Engineer: The site on this bacterial XRE family transcriptional regulator mixes arginines and acidic side chains with a few greasy ones. How does a small helical binder suit both kinds of surface?

The target is: MANDPEKTLGEVIREARIHAKLSLREFAKKLEITPSYQSDIENDRRIPSDEVLRATATSLKLDFDDLMARTGRVGEKAERYVRRRPTAGALLRTISDKNLSEEQLKKLLRDAEKMK

The starting minibinder is: SLSREERIKRMSDELREIAREIKKKHGKGSRAAVKELKAVLEALGAEEEDFYDPADAAEQELYQ

Backbone model:
């Protein structure tokens, strides 16, 4: 099950790759990265770039947001947005204070995606 | 002395046998098996580029 919160980013990626019947070298070639970079990712020695992480998620049919969460980052763009907008910070604090569930967060995300 | 290809072949054979033993000990695809194999790969120096294919094959063996 790919939902184990205790698995690292590298563990999730390696397991999904093996289940997809792809060797490390074949997968690296598919993503147009070096086998060394893929090995470092799978062994938690390097955090992949956002581009590589998205390509990995697409190729292995994994949830990009789940992989991003395991990196401990929210993405550079989101960090800049929150820093420049006090209301964004207040929103995150309110969400945290109310301890919203994953289902409630998904609903908020869907609502935000509908906005222009 | 041993050629690069001969060193890779020897590592591959050794890791394959080790992976089978670890799988038998802990169970197919178990997290304990994965962790033990990772420790062995580190101890044998099999995390270097020359041994990516042998190490990958050994990891795949855990799930077969």
């Amino acid at each position: 099950m790919a939902n184990d919160p205790e698995k690292t980013l590298g563990e999730v990626i390696r397991e999904a790759r093996i289940h997809a019947k792809l060797s490390l070298r074949e997968f690296a070639k598919k993503l147009e990265i070096t086998p060394s970079y893929q090995s470092d990712i799978e062994n938690d020695r390097r955090i992949p770039s956002d581009e590589v992480l998205r390509a990995t998620a697409t190729s292995l049919k994994l949830d990009f947001d789940d992989l991003m969460a395991r990196t401990g980052r929210v993405g550079e763009k989101a960090e800049r947005y929150v820093r420049r907008r006090p209301t964004a910070g207040a929103l995150l604090r309110t969400i945290s204070d109310k301890n919203l569930s994953e289902e409630q967060l998904k609903k908020l995300l869907r609502d935000a995606e509908k906005m222009k | 002395s041993l050629s690069r290809e001969e060193r890779i072949k020897r590592m591959s054979d050794e890791l394959r046998e080790i992976a089978r033993e670890i799988k038998k000990k802990h169970g197919k695809g178990s997290r304990a098996a994965v962790k033990e194999l990772k420790a062995v790969l580190e101890a044998l120096g099999a995390e270097e580029e020359d041994f990516y294919d042998p190490a990958d094959a050994a990891e795949q063996e855990l799930y077969q």

Analyst: All structures and outcomes here are computed, not measured. The binder mainly uses its third helix. Y52 lies against the target's P35, S36 and S39, D53 and D56 pair with target R25 and R17, and Q60 and Y63 cover target I18. Each step is compared with the reference, the best design so far.

Engineer: What do the binder substitutions Y52D and Q60I do?

Analyst: The variant is predicted to bind far worse, with no reliable placement. Aspartate probably cannot replace the ring against target P35, though the change beside target I18 comes with it.

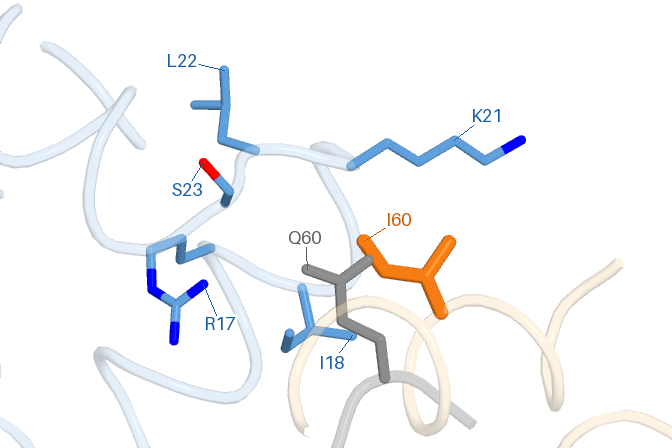
Q60I near target R17, I18 and L22, with the old side chain gray, the new one orange and target residues blue. Dashes in these pictures mark polar contacts in a single prediction; the description keeps to bonds found in a majority of the models.

Engineer: And Q60I with A46L?

Analyst: That pair is predicted to bind far better and becomes the reference. I60 meets target I18 as glutamine did, while loop residue L46 makes no lasting target contact. Binder E49 gains a salt bridge and backbone hydrogen bond with target R25. Neither substitution can be credited alone.

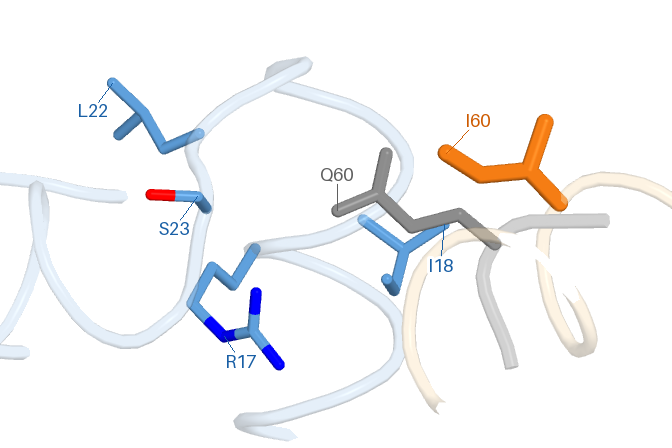
Q60I beside target R17, I18, L22 and S23.

Engineer: What about E49W and A55R?

Analyst: Predicted binding is much worse, and the pose becomes uncertain. Tryptophan cannot keep the salt bridge to target R25, and arginine may be repelled by target R14, which A55 only grazed.

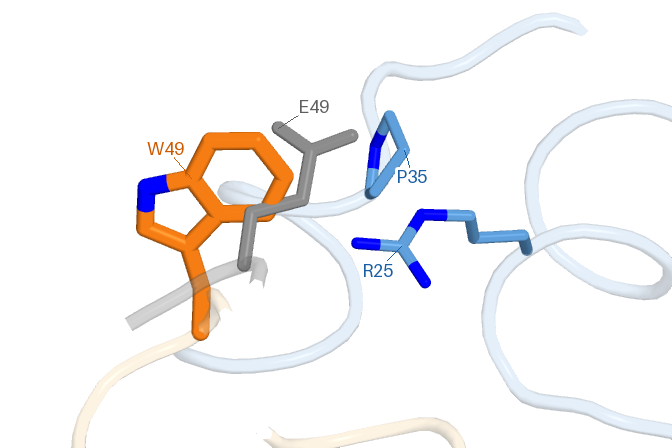
E49W with target R25 and P35.

Engineer: Suppose we combine R31E, E49Q, Y52E and E59S?

Analyst: They are predicted to bind far worse, without a dependable pose. Salt bridges to target E11, R25 and R14 all lose their binder partners, and the ring at 52 goes too, so blame cannot be apportioned.

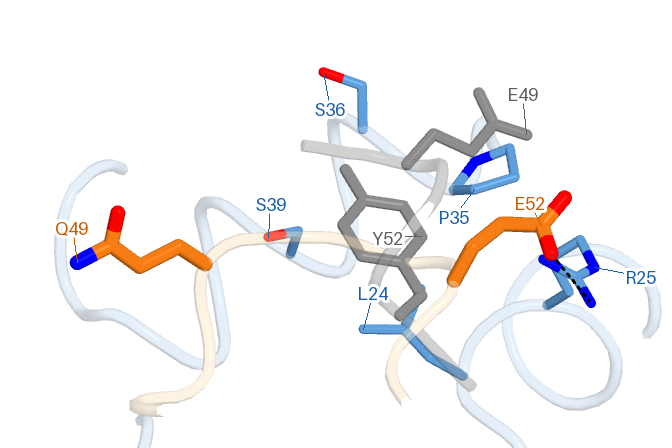
Y52E and E49Q near target L24, R25, P35 and S39.

Engineer: How does Y52D fare with E59W?

Analyst: It is predicted to bind worse. D52 hardly reaches the patch around target P35 that tyrosine covered, and binder E49 lets go of target R25. W59 rests against target R14 without glutamate's salt bridge. The lost ring is a plausible cause.

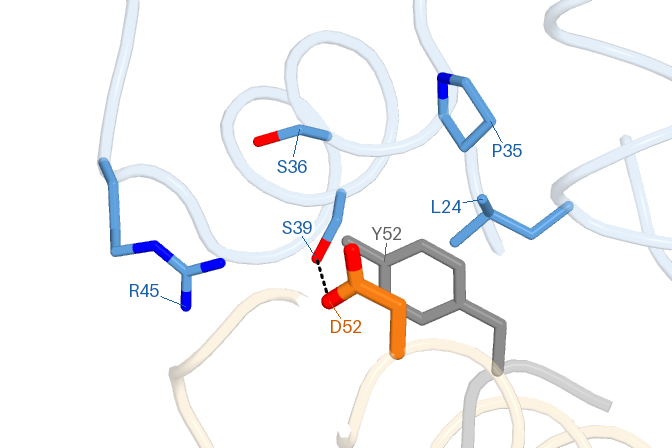
Y52D facing target L24, P35, S36 and S39.

Engineer: What of K38E, E49D, D56S and E59R?

Analyst: This set is predicted to bind much worse and has no trustworthy pose. Serine gives up D56's bridges to target R14 and R17, while R59 and E38 would face like charges at target R14 and D44. Any of these could contribute.

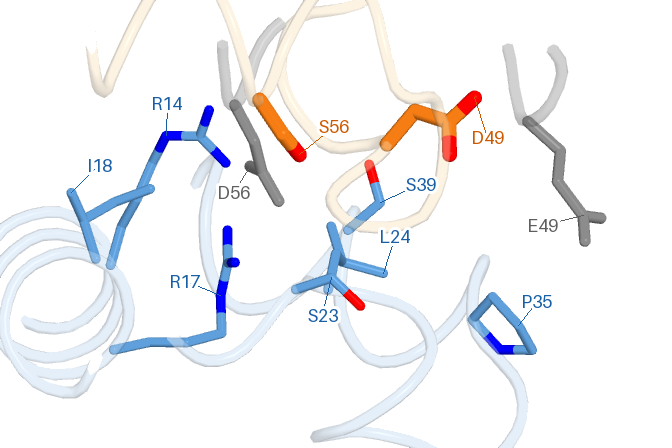
D56S and E49D laid onto the earlier design's pose, near target R14, R17 and L24.

Engineer: And E21K, A43G, F51Y and E59W together?

Analyst: The result is predicted to bind better, and all four carry into the new reference. Only position 59 steadily contacts the target, where tryptophan lies against R14; aromatic rings often suit arginine's flat end. Binder Y52 gains a hydrogen bond to target S36, and K38 now pairs with target D44. No single substitution is isolated.

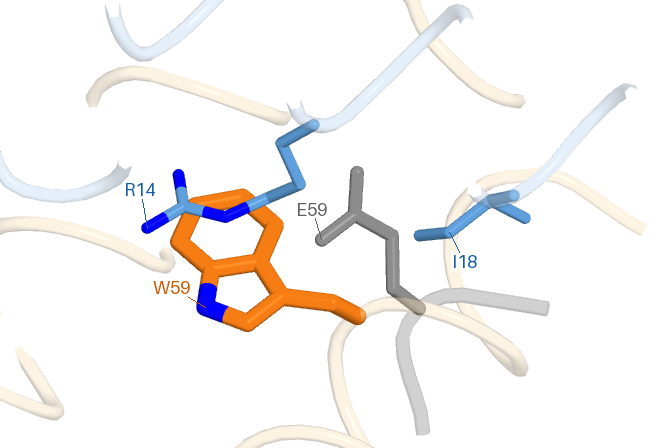
E59W beside target R14 and I18.

Engineer: What happens with K38Y and Y63E?

Analyst: Far worse binding is predicted, with no clear placement. Tyrosine cannot form K38's salt bridge to target D44. Y63 lay across target E15 and I18, so glutamate there probably sacrifices coverage and adds repulsion.

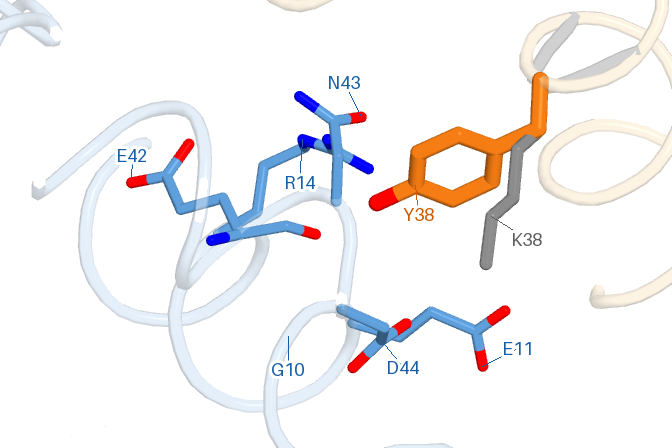
K38Y laid onto the earlier design's pose, near target E42, N43 and D44.

Engineer: How about R31L with Y63R?

Analyst: The pair is predicted to bind far worse. L31 leans on target E6, which arginine only brushed. R63 forms a salt bridge with target E15 but leaves I18, and binder Y52 loses target S36. The new charge pair apparently cannot offset the losses.

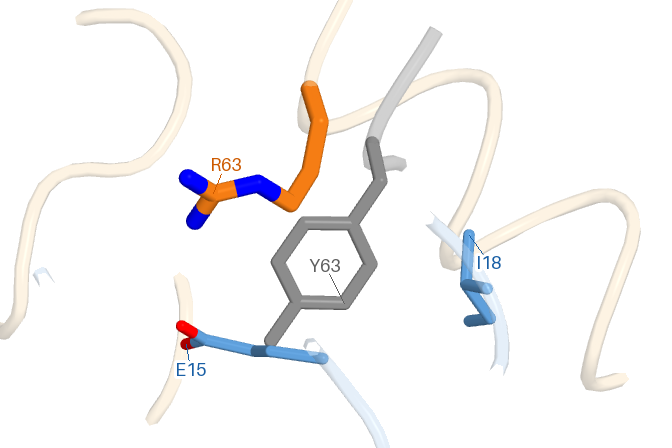
Y63R with target E15 and I18.

Engineer: And K38H with I60P?

Analyst: These are predicted to bind much worse, leaving the pose unresolved. Histidine is shorter than lysine and mostly neutral, a poor partner for target D44. Proline may also distort the helix where I60 met target I18.

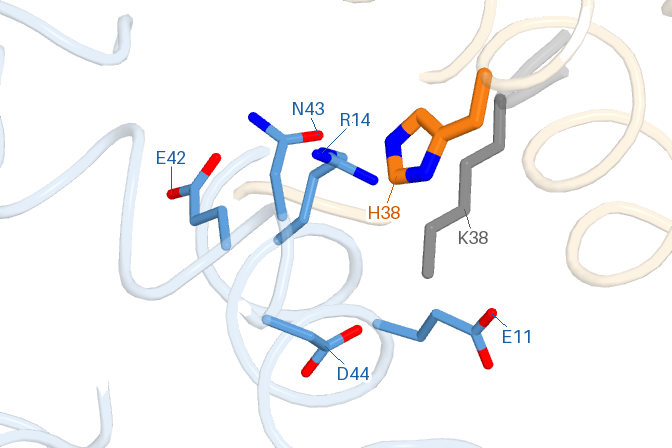
K38H laid onto the earlier design's pose, near target E42, N43 and D44.

Engineer: What do D56N and Y63L give?

Analyst: A variant predicted to bind far worse. N56 hydrogen-bonds to target R17 but lacks aspartate's salt bridge and its bond to the backbone of target L24. L63 still touches target E15 and I18. The lost charge may matter, as may the smaller side chain at 63.

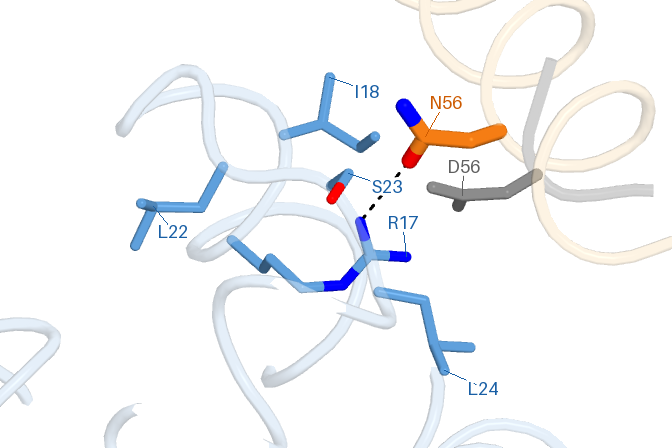
D56N near target R17, S23 and L24.

Engineer: What about V34L, E47K, E49D and D56Y?

Analyst: Predicted binding is far worse here too. The pose shifts, with Y56 abandoning target R17 for I18, L22, S23 and the backbone of K21. D49 bridges to target R25, L34 keeps valine's contact with target E11, and K47 loses a faint one with target R45. The bulky ring may displace the helix.

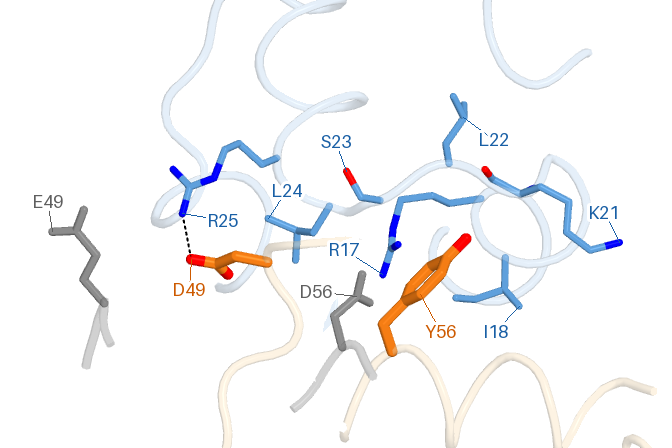
D56Y and E49D near target R17, I18, L22 and R25.

Engineer: And R31K with W59Y?

Analyst: That is predicted to bind worse. K31 gains a salt bridge to target E11, and Y59 reaches target I18 as well as R14. However, binder K38 loses target D44 and Y52 loses target S36, which may outweigh those gains.

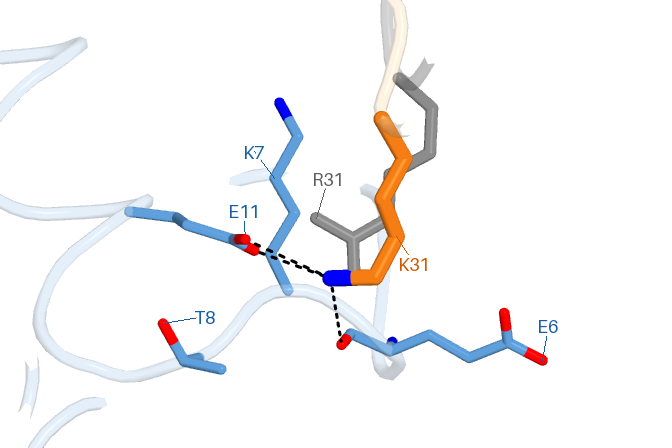
R31K near target E6, K7 and E11.

Engineer: Suppose the third helix takes Y52N, D53Q, W59E and Y63H?

Analyst: It is predicted to bind much worse, and no convincing pose emerges. The large rings against target P35, R14 and I18 give way to smaller polar groups, and the charge facing target R25 disappears. Their separate costs are unknown.

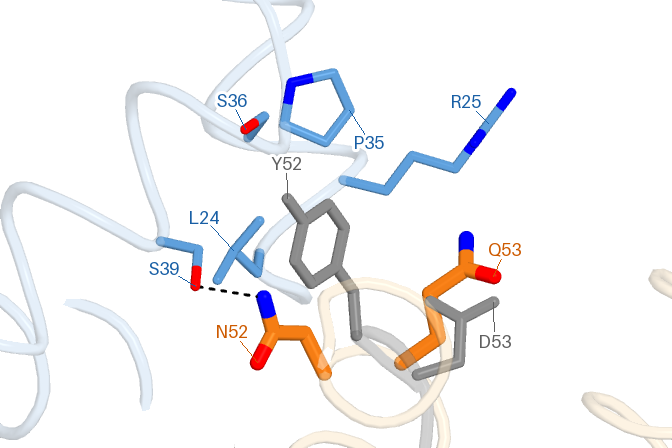
Y52N and D53Q near target R25, P35, S36 and S39.

Engineer: How do K38Y and Y63L behave together?

Analyst: They are predicted to bind far worse, with the placement in doubt. L63 kept its contacts with target E15 and I18 when paired with D56N, so losing lysine's bridge to target D44 may be what unsettles the pose.

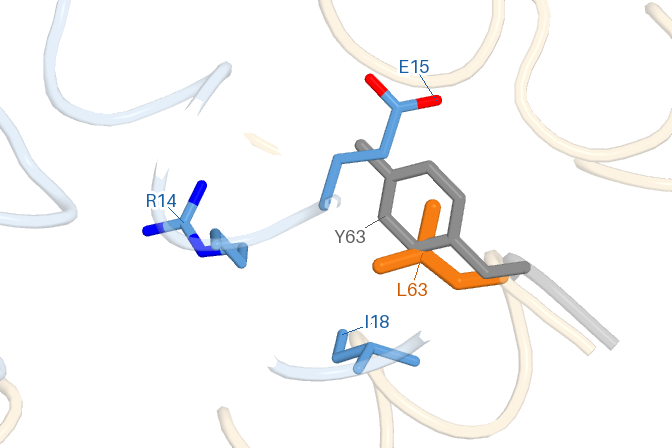
Y63L laid onto the earlier design's pose, beside target R14, E15 and I18.

Engineer: What about L46I, Y51F, P54A and I60Q?

Analyst: This variant is predicted to bind about the same, so the reference stays. Q60 meets target I18 as isoleucine did, and the other positions have no steady target contact. This hints that the earlier large gain owed more to a bulkier residue at 46, though the contacts don't explain how.

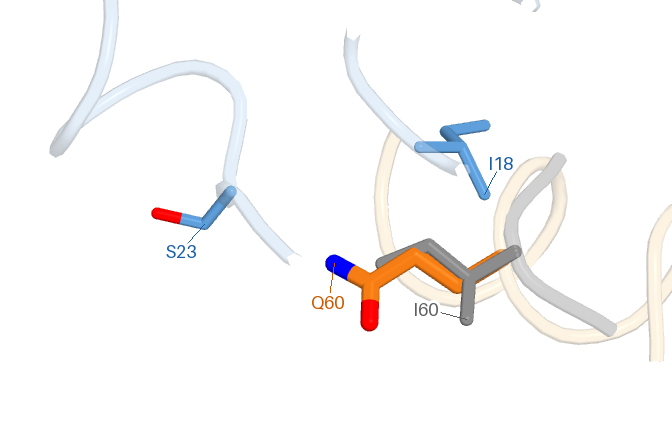
I60Q beside target I18 and S23.

Engineer: Which design is best overall?

Analyst: The one carrying E21K, A43G, A46L, F51Y, E59W and Q60I. It has a confidently modelled interface and is predicted to bind far better than the start.

Its sequence is: SLSREERIKRMSDELREIARKIKKKHGKGSRAAVKELKAVLEGLGLEEEDYYDPADAAWIELYQ

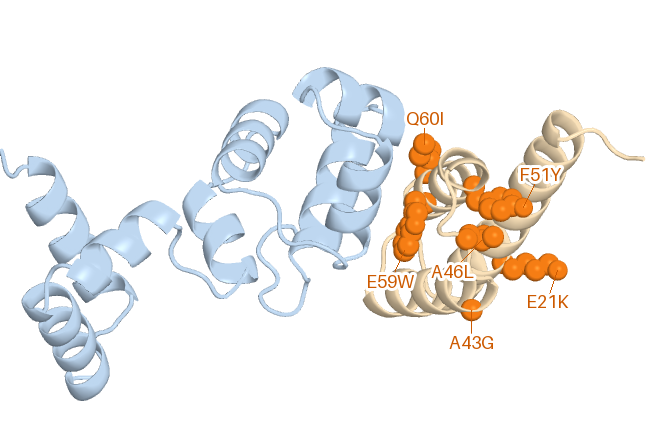
The final complex, with the target pale blue, the binder pale orange and side chains that differ from the start as orange spheres.

Engineer: So what does this target want from a binder?

Analyst: The predictions favor aromatic side chains along the third helix: Y52 against target P35 and S36, W59 against R14, and Y63 across E15 and I18. They favor acids at binder positions 53 and 56 for target R25 and R17, E49 near target R25, and lysine at 38 for target D44. Position 60 accepts isoleucine or glutamine, and a branched hydrophobic residue at 46 may help indirectly.

Most of this is inferred from combined substitutions. With that caution, the predictions argue against replacing Y52 or Y63, removing the charges at 38 and 56, or putting proline at 60.